# Substitutions in a nanobody against a histidine kinase

The target is a histidine kinase from Desulfovibrionaceae, possibly a single domain of it.

Target sequence: MTHDARQRALFFLLGDHRLTPAEAAEALTVASTVLDKGLARLLEAADTANAPLCAETAHSLKGNLLNLGLPELAQTAQYATDTARQGRLDDVRAAGQTLALALSPLLPRH

Starting nanobody, numbered sequentially: DVQLVESGGGLVQPGGSLRLSCAASESIANVDMLAWYRQGPGEQRELVAVISSDGSTMYADSVKGRFTISRDNAKNMVYLLMSNLRPEDTAVYYCNRIRADPWGQGTQVTVSS

The two are predicted to dock like this:
Amino acid sequence: MTHDARQRALFFLLGDHRLTPAEAAEALTVASTVLDKGLARLLEAADTANAPLCAETAHSLKGNLLNLGLPELAQTAQYATDTARQGRLDDVRAAGQTLALALSPLLPRH
Amino acid sequence: DVQLVESGGGLVQPGGSLRLSCAASESIANVDMLAWYRQGPGEQRELVAVISSDGSTMYADSVKGRFTISRDNAKNMVYLLMSNLRPEDTAVYYCNRIRADPWGQGTQVTVSS
């Protein structure tokens, strides 16, 4: 990506959703928490070989990413959904790590 | 409260360039986000570019890599440098703060072969 995920999401919220800067900042704070928890759940489910939970969590991440105007990352989440349904959990884990890296500007610091 | 007056529009051929200017009636140094919007024929006004007080910029996907927003706080000016213009860029262009009223008259950009 030529711009980080946080800036792309902010622009989308300001433009497509017509939020004020304050409203967009609040929305990003909520989204940050939701994405952080979803990514953690995805990676844990992959580590414990829970393919149904991987698919469910990846599908939920896809929806959240589309709502933030991040369709390229939503495609990665779709890939994780599909590979989870095929039982390819190493590939699910790799996709989750790709998402975590790309979403790092949006995520809370630990 | 801050009045913003757009200028610099005109007729240009596809592939051409144009620089739009936005003159503010008051200091913009304390205004965090300034933006360019556009409204094409029969369309809703859409956000095109944003510049924050720290100099960071954001762009609509349709104009990314072709348009550059800038600001000069000392001159109370915001600019939009448009390059590689396409017929789809034909619109009235407006400068404003995010979600602010009122709107200026805008400046017409027409891209036609």

Every structure and outcome here is a computer prediction, not a measurement.

## CDR2 and CDR3

Q: How does M58->Q, in the binder's CDR2, compare with the starting design?

A: Predicted binding is weaker. M58 rests against target Q7, L10 and F11, a largely hydrophobic helical surface that probably suits a polar amide poorly. The mutant cannot be placed reliably.

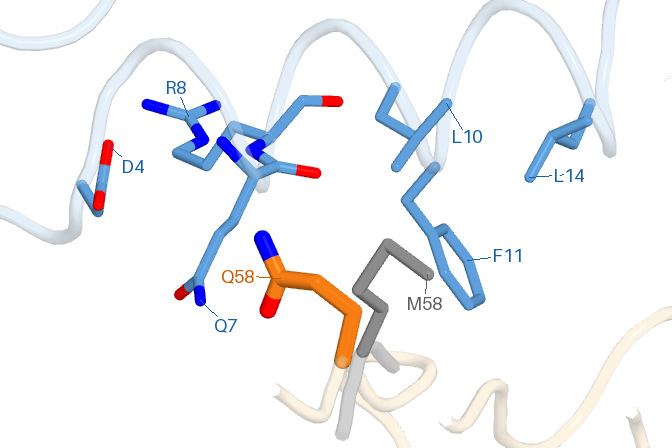
M58->Q near target Q7, L10 and F11, with the old side chain gray, the new one orange and target residues blue. Throughout, dashed lines are the polar contacts of just the one model drawn; the text goes by what most predictions agree on, which may be fewer bonds.

Q: What about M58->L, Y59->V and R99->P together?

A: The calculation disfavors them and yields no dependable pose. Proline cannot reproduce binder R99's hydrogen bond to the target R18 backbone, but the changes at 58 and 59, beside target F11, could also contribute.

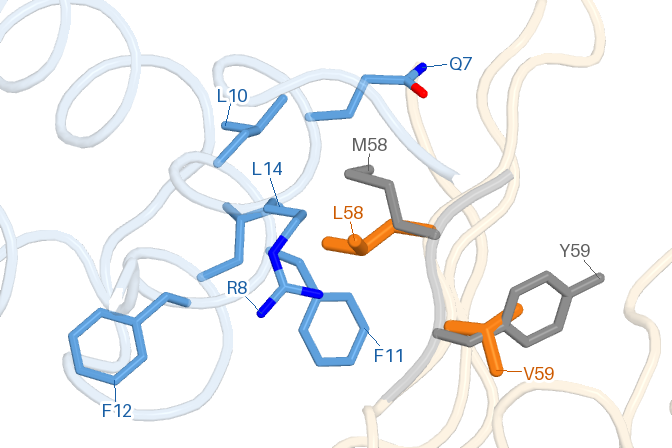
M58->L and Y59->V near target L10 and F11, overlaid on the earlier pose.

Q: What does I98->Q do in CDR3?

A: The modelled interface deteriorates. Binder I98 touches target P21, but the mutant's placement is too uncertain to show what replaces that contact.

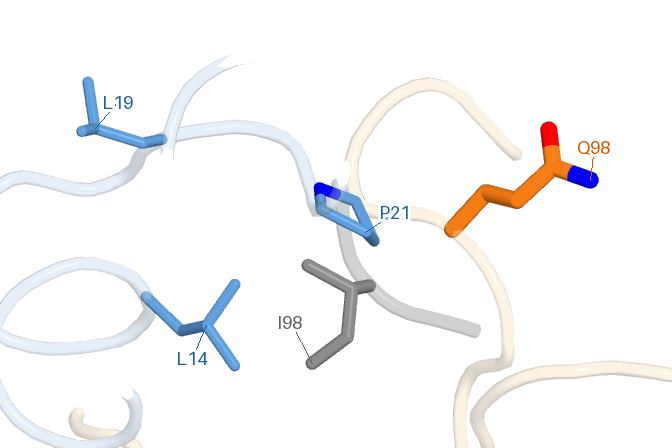
I98->Q near target L14, L19 and P21, overlaid on the earlier pose.

Q: And the shorter amide, I98->N?

A: Predicted binding is reduced, again without a trustworthy pose. Neither amide seems to stand in for isoleucine against target P21 in this background.

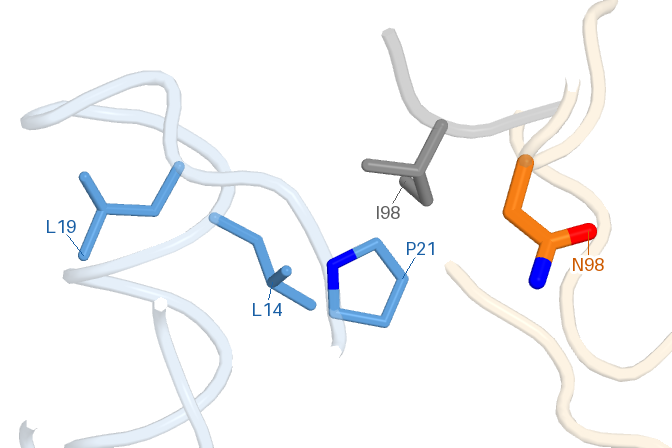
I98->N near target L14, L19 and P21, overlaid on the earlier pose.

Q: How does R99->Y fare?

A: It is computed to be unfavorable, so the starting design remains the incumbent. Arginine lies against target R18 and T20 and hydrogen-bonds to the R18 backbone. A rigid ring may be unable to do likewise, though no reliable pose confirms this.

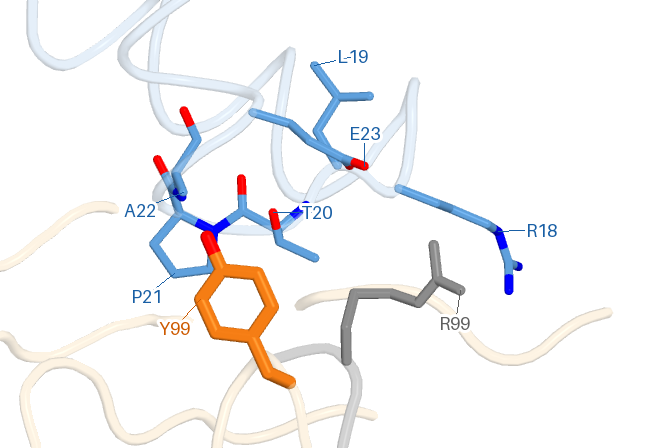
R99->Y near target R18, T20 and P21, overlaid on the earlier pose.

Q: What follows from S52->F in CDR2?

A: The modelled interface improves, and this mutant becomes the incumbent. Serine has no lasting contact, whereas phenylalanine reaches target Q7, and the binder shifts. Binder D32 gains a salt bridge to target R6, D54 hydrogen-bonds to Q7, and M33 trades target P21 for L10. These gains apparently outweigh binder M58 and A60 leaving target L10 and F11, respectively.

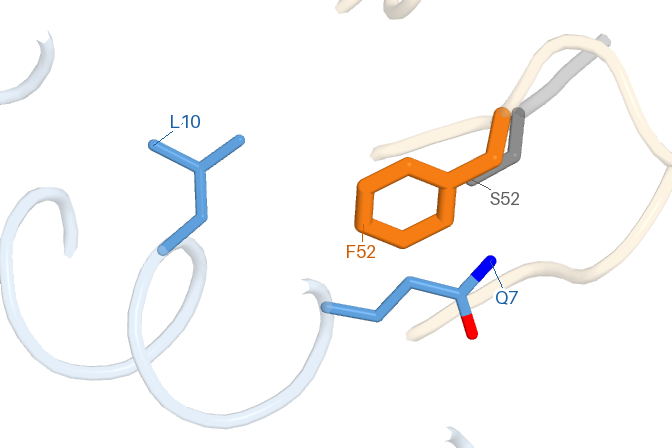
S52->F near target Q7 and L10, with the old binder overlaid on the new pose.

Q: With F52 in place, what does I98->Y do?

A: Predicted binding is stronger, and Y98 is carried forward. Isoleucine now touches target L10, P21 and A25. Tyrosine keeps L10 and A25 and exchanges P21 for L28, plausibly covering this hydrophobic surface better.

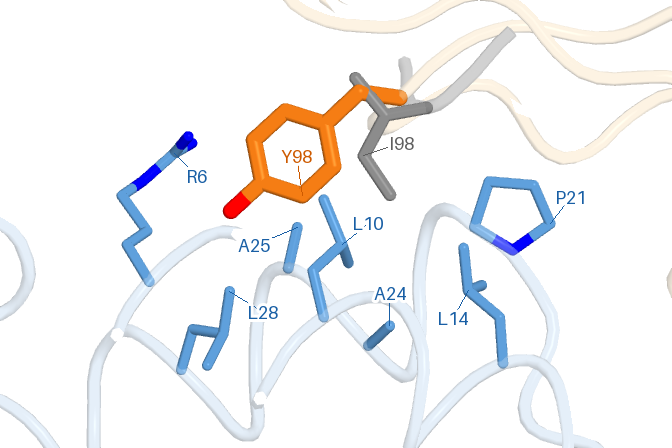
I98->Y near target L10, P21, A25 and L28.

## Combinations across the three loops

Q: How do M58->L, Y98->D and R99->N compare with the incumbent?

A: Predicted binding is much weaker. In a shifted pose, L58 meets target Q7, L10 and F11, but D98 touches only P21 and N99 merely grazes R18. Tyrosine's packing and binder D32's salt bridge both disappear, and no single substitution can be blamed.

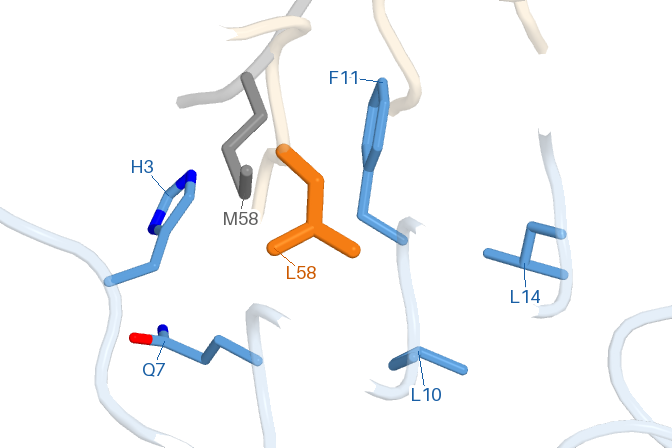
M58->L near target Q7, L10 and F11.

Q: What happens with V50->M, D54->N and Y98->W?

A: The calculation strongly disfavors them, although M50 adds target L10 and L14, W98 adds A24, and N54 keeps the hydrogen bond to Q7. The cost may lie elsewhere: binder R99 approaches the like-charged target R6, while binder M33 and S56 lose contacts with L14 and Q7, respectively.

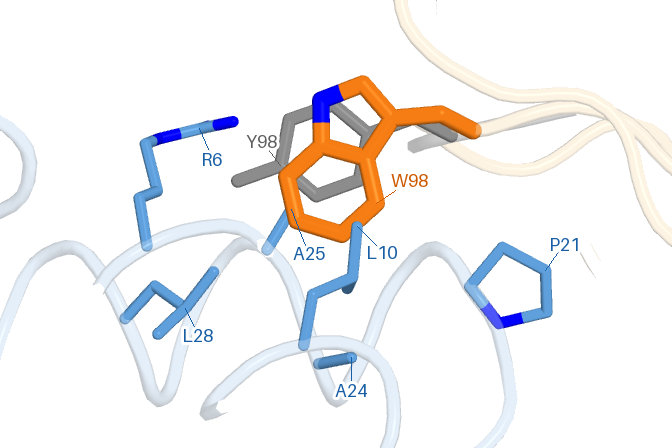
Y98->W near target L10, A24, A25 and L28.

Q: What about N30->G, F52->S and Y98->I?

A: The modelled interface deteriorates sharply. Binder position 30 makes no lasting contact either way, and the other substitutions undo both earlier gains. The pose shifts, I98 returns to target P21, and the salt bridge to R6 and binder D54's hydrogen bond vanish.

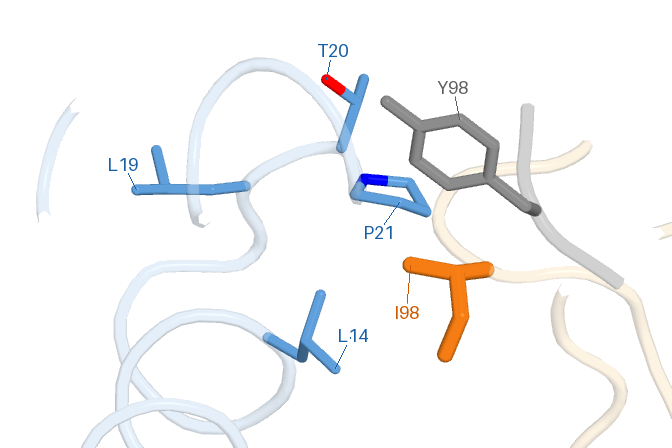
Y98->I near target L14 and P21, with the old binder overlaid on the new pose.

Q: How do D32->E, F52->L and Y98->Q fare?

A: Predicted binding is greatly reduced. The binder docks differently, with E32 against target P21 instead of pairing with R6. L52 only brushes P21, and Q98 only brushes R18 and T20, so neither seems to replace the packing of the ring it displaces.

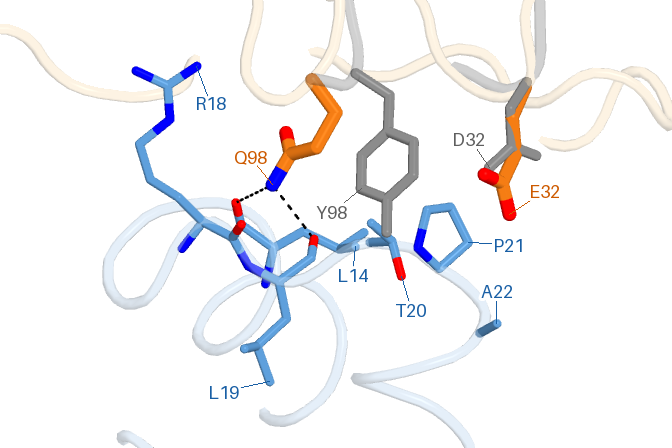
Y98->Q and D32->E near target R18, T20 and P21, with the old binder overlaid on the new pose.

Q: And D32->E with Y98->D and R99->N?

A: This combination is computed to be favorable and becomes the incumbent. E32 keeps the salt bridge to target R6, N99 touches A25 as arginine does, and D98 scarcely reaches P21. These contacts do not explain the gain. The same CDR3 pair does badly when combined with M58->L instead of D32->E, so context matters.

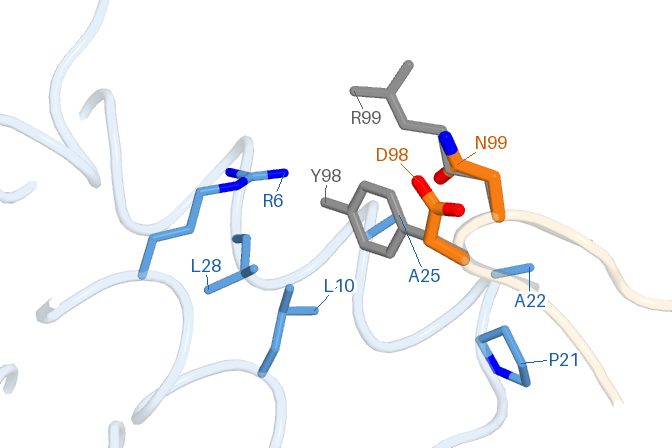
Y98->D and R99->N near target R6, P21 and A25.

Q: What do F52->I, D54->I and Y59->R do to CDR2?

A: Predicted binding is far weaker, with no credible pose. Binder F52's ring and D54's hydrogen bond, both at target Q7, are removed, and a charge replaces Y59 near target F11. Their effects cannot be separated.

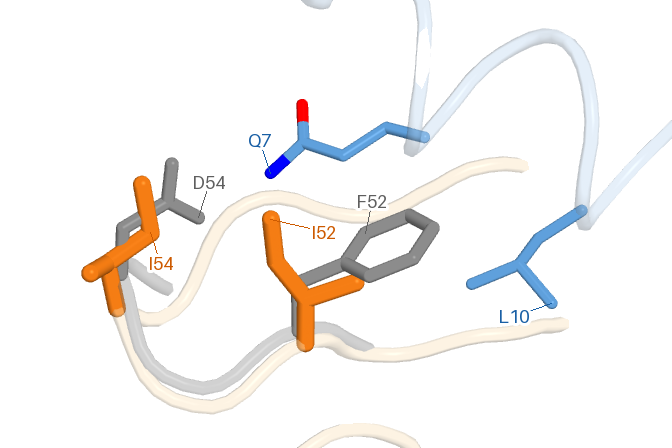
F52->I and D54->I near target Q7 and L10, overlaid on the earlier pose.

Q: What results from L34->M, M58->L and A100->Q?

A: The calculation favors them, and all three are kept. Binder position 34 makes no steady contact before or after, L58 adds target Q7 and L10 to H3 and F11, and Q100 settles against T20.

The pose shifts: binder E32 gives up its salt bridge and joins M33 on target P21, while binder F52 moves from Q7 to L10 and L14. Binder Y37 and N99 now hydrogen-bond to the target backbone. The credit belongs to the combination.

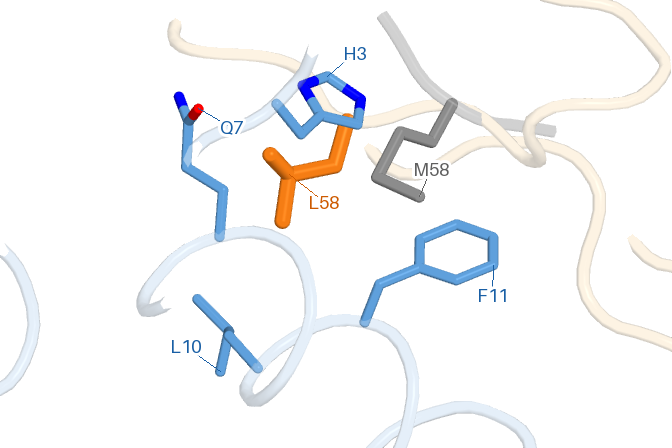
M58->L near target H3, Q7, L10 and F11.

## Side chains around target L10 and L14

Q: What does one added hydroxyl, F52->Y, do?

A: Predicted binding is much reduced, and the pose becomes uncertain. Binder F52 lies against target L10 and L14, where a hydroxyl would plausibly be crowded or lack a hydrogen-bond partner.

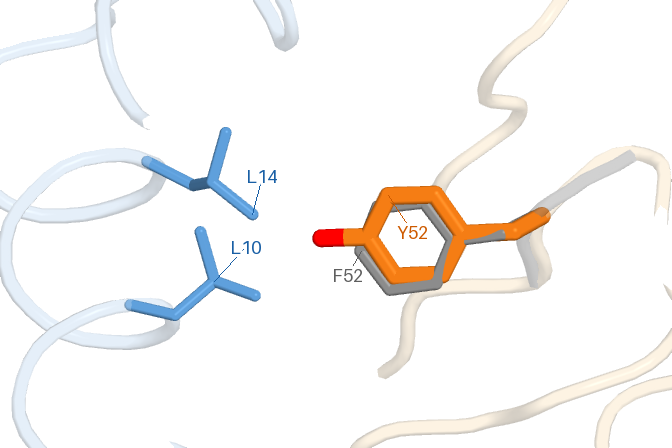
F52->Y near target L10 and L14, overlaid on the earlier pose.

Q: How does the similarly sized replacement N99->L fare?

A: The modelled interface deteriorates greatly. Asparagine hydrogen-bonds to the backbone of target L14 and L19, which leucine's side chain cannot do. The binder shifts, putting L99 against target L10, L14, P21, A24 and A25 and losing binder Y37's hydrogen bond. The extra packing and new salt bridges to target R6 and R18 apparently fail to compensate.

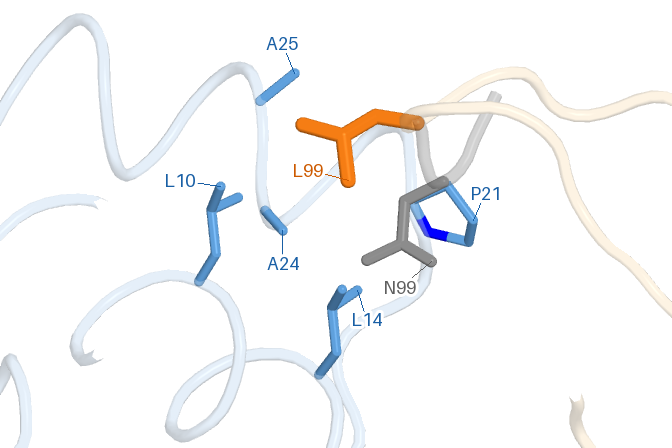
N99->L near target L10, L14 and A25, with the old binder overlaid on the new pose.

Q: What about L58->F?

A: It is computed to be strongly unfavorable. Phenylalanine keeps target H3, Q7 and F11 but loses L10, suggesting that a flat ring fits here less well than branched leucine.

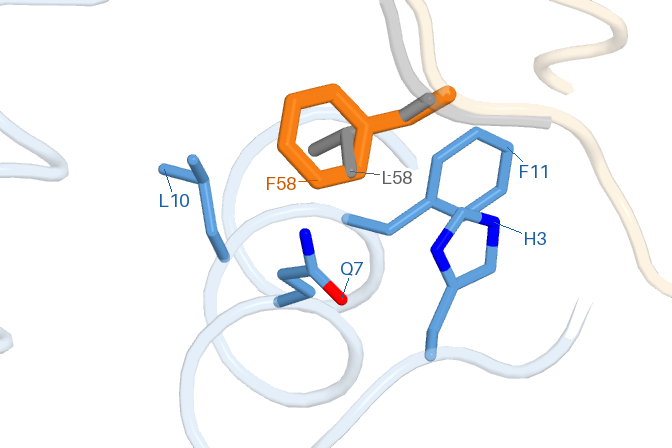
L58->F near target H3, Q7, L10 and F11.

## What the target asks of a binder

The best design carries D32->E, L34->M, S52->F, M58->L, I98->D, R99->N and A100->Q. Its predicted binding is far stronger than the starting design's, and its interface is modelled with confidence.

Its sequence: DVQLVESGGGLVQPGGSLRLSCAASESIANVEMMAWYRQGPGEQRELVAVIFSDGSTLYADSVKGRFTISRDNAKNMVYLLMSNLRPEDTAVYYCNRDNQDPWGQGTQVTVSS

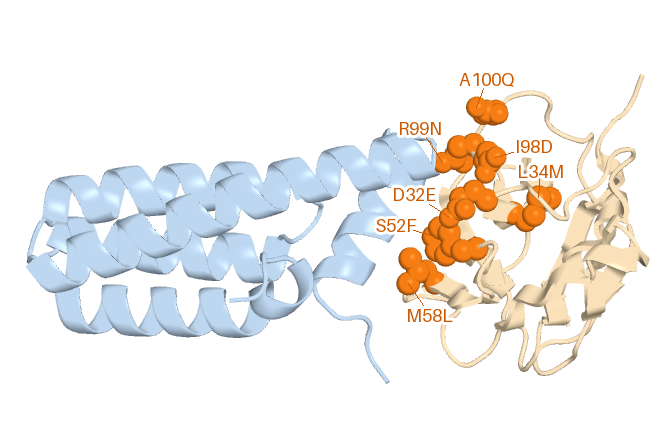
The whole complex, with the target pale blue, the binder pale orange and side chains that differ from the start as orange spheres.

The predictions favor hydrophobic cover for target L10, F11 and L14: phenylalanine at binder 52 and leucine at 58, supported by M33, L47 and A60. Along the target's L14 to T20 stretch they favor polar groups, with binder Y37 and N99 hydrogen-bonding to the backbone and Q100 resting on T20. Binder E32, M33 and D98 meet target P21, while binder Y59 and K64 hold the target's N-terminus.

Position 98 depends on context, since tyrosine helps in one background and aspartate is retained in another. The calculations argue against tyrosine at binder 52, glutamine or phenylalanine at 58, and leucine or tyrosine at 99. They also caution against adding packing or salt bridges at the expense of the hydrogen bonds to the target backbone.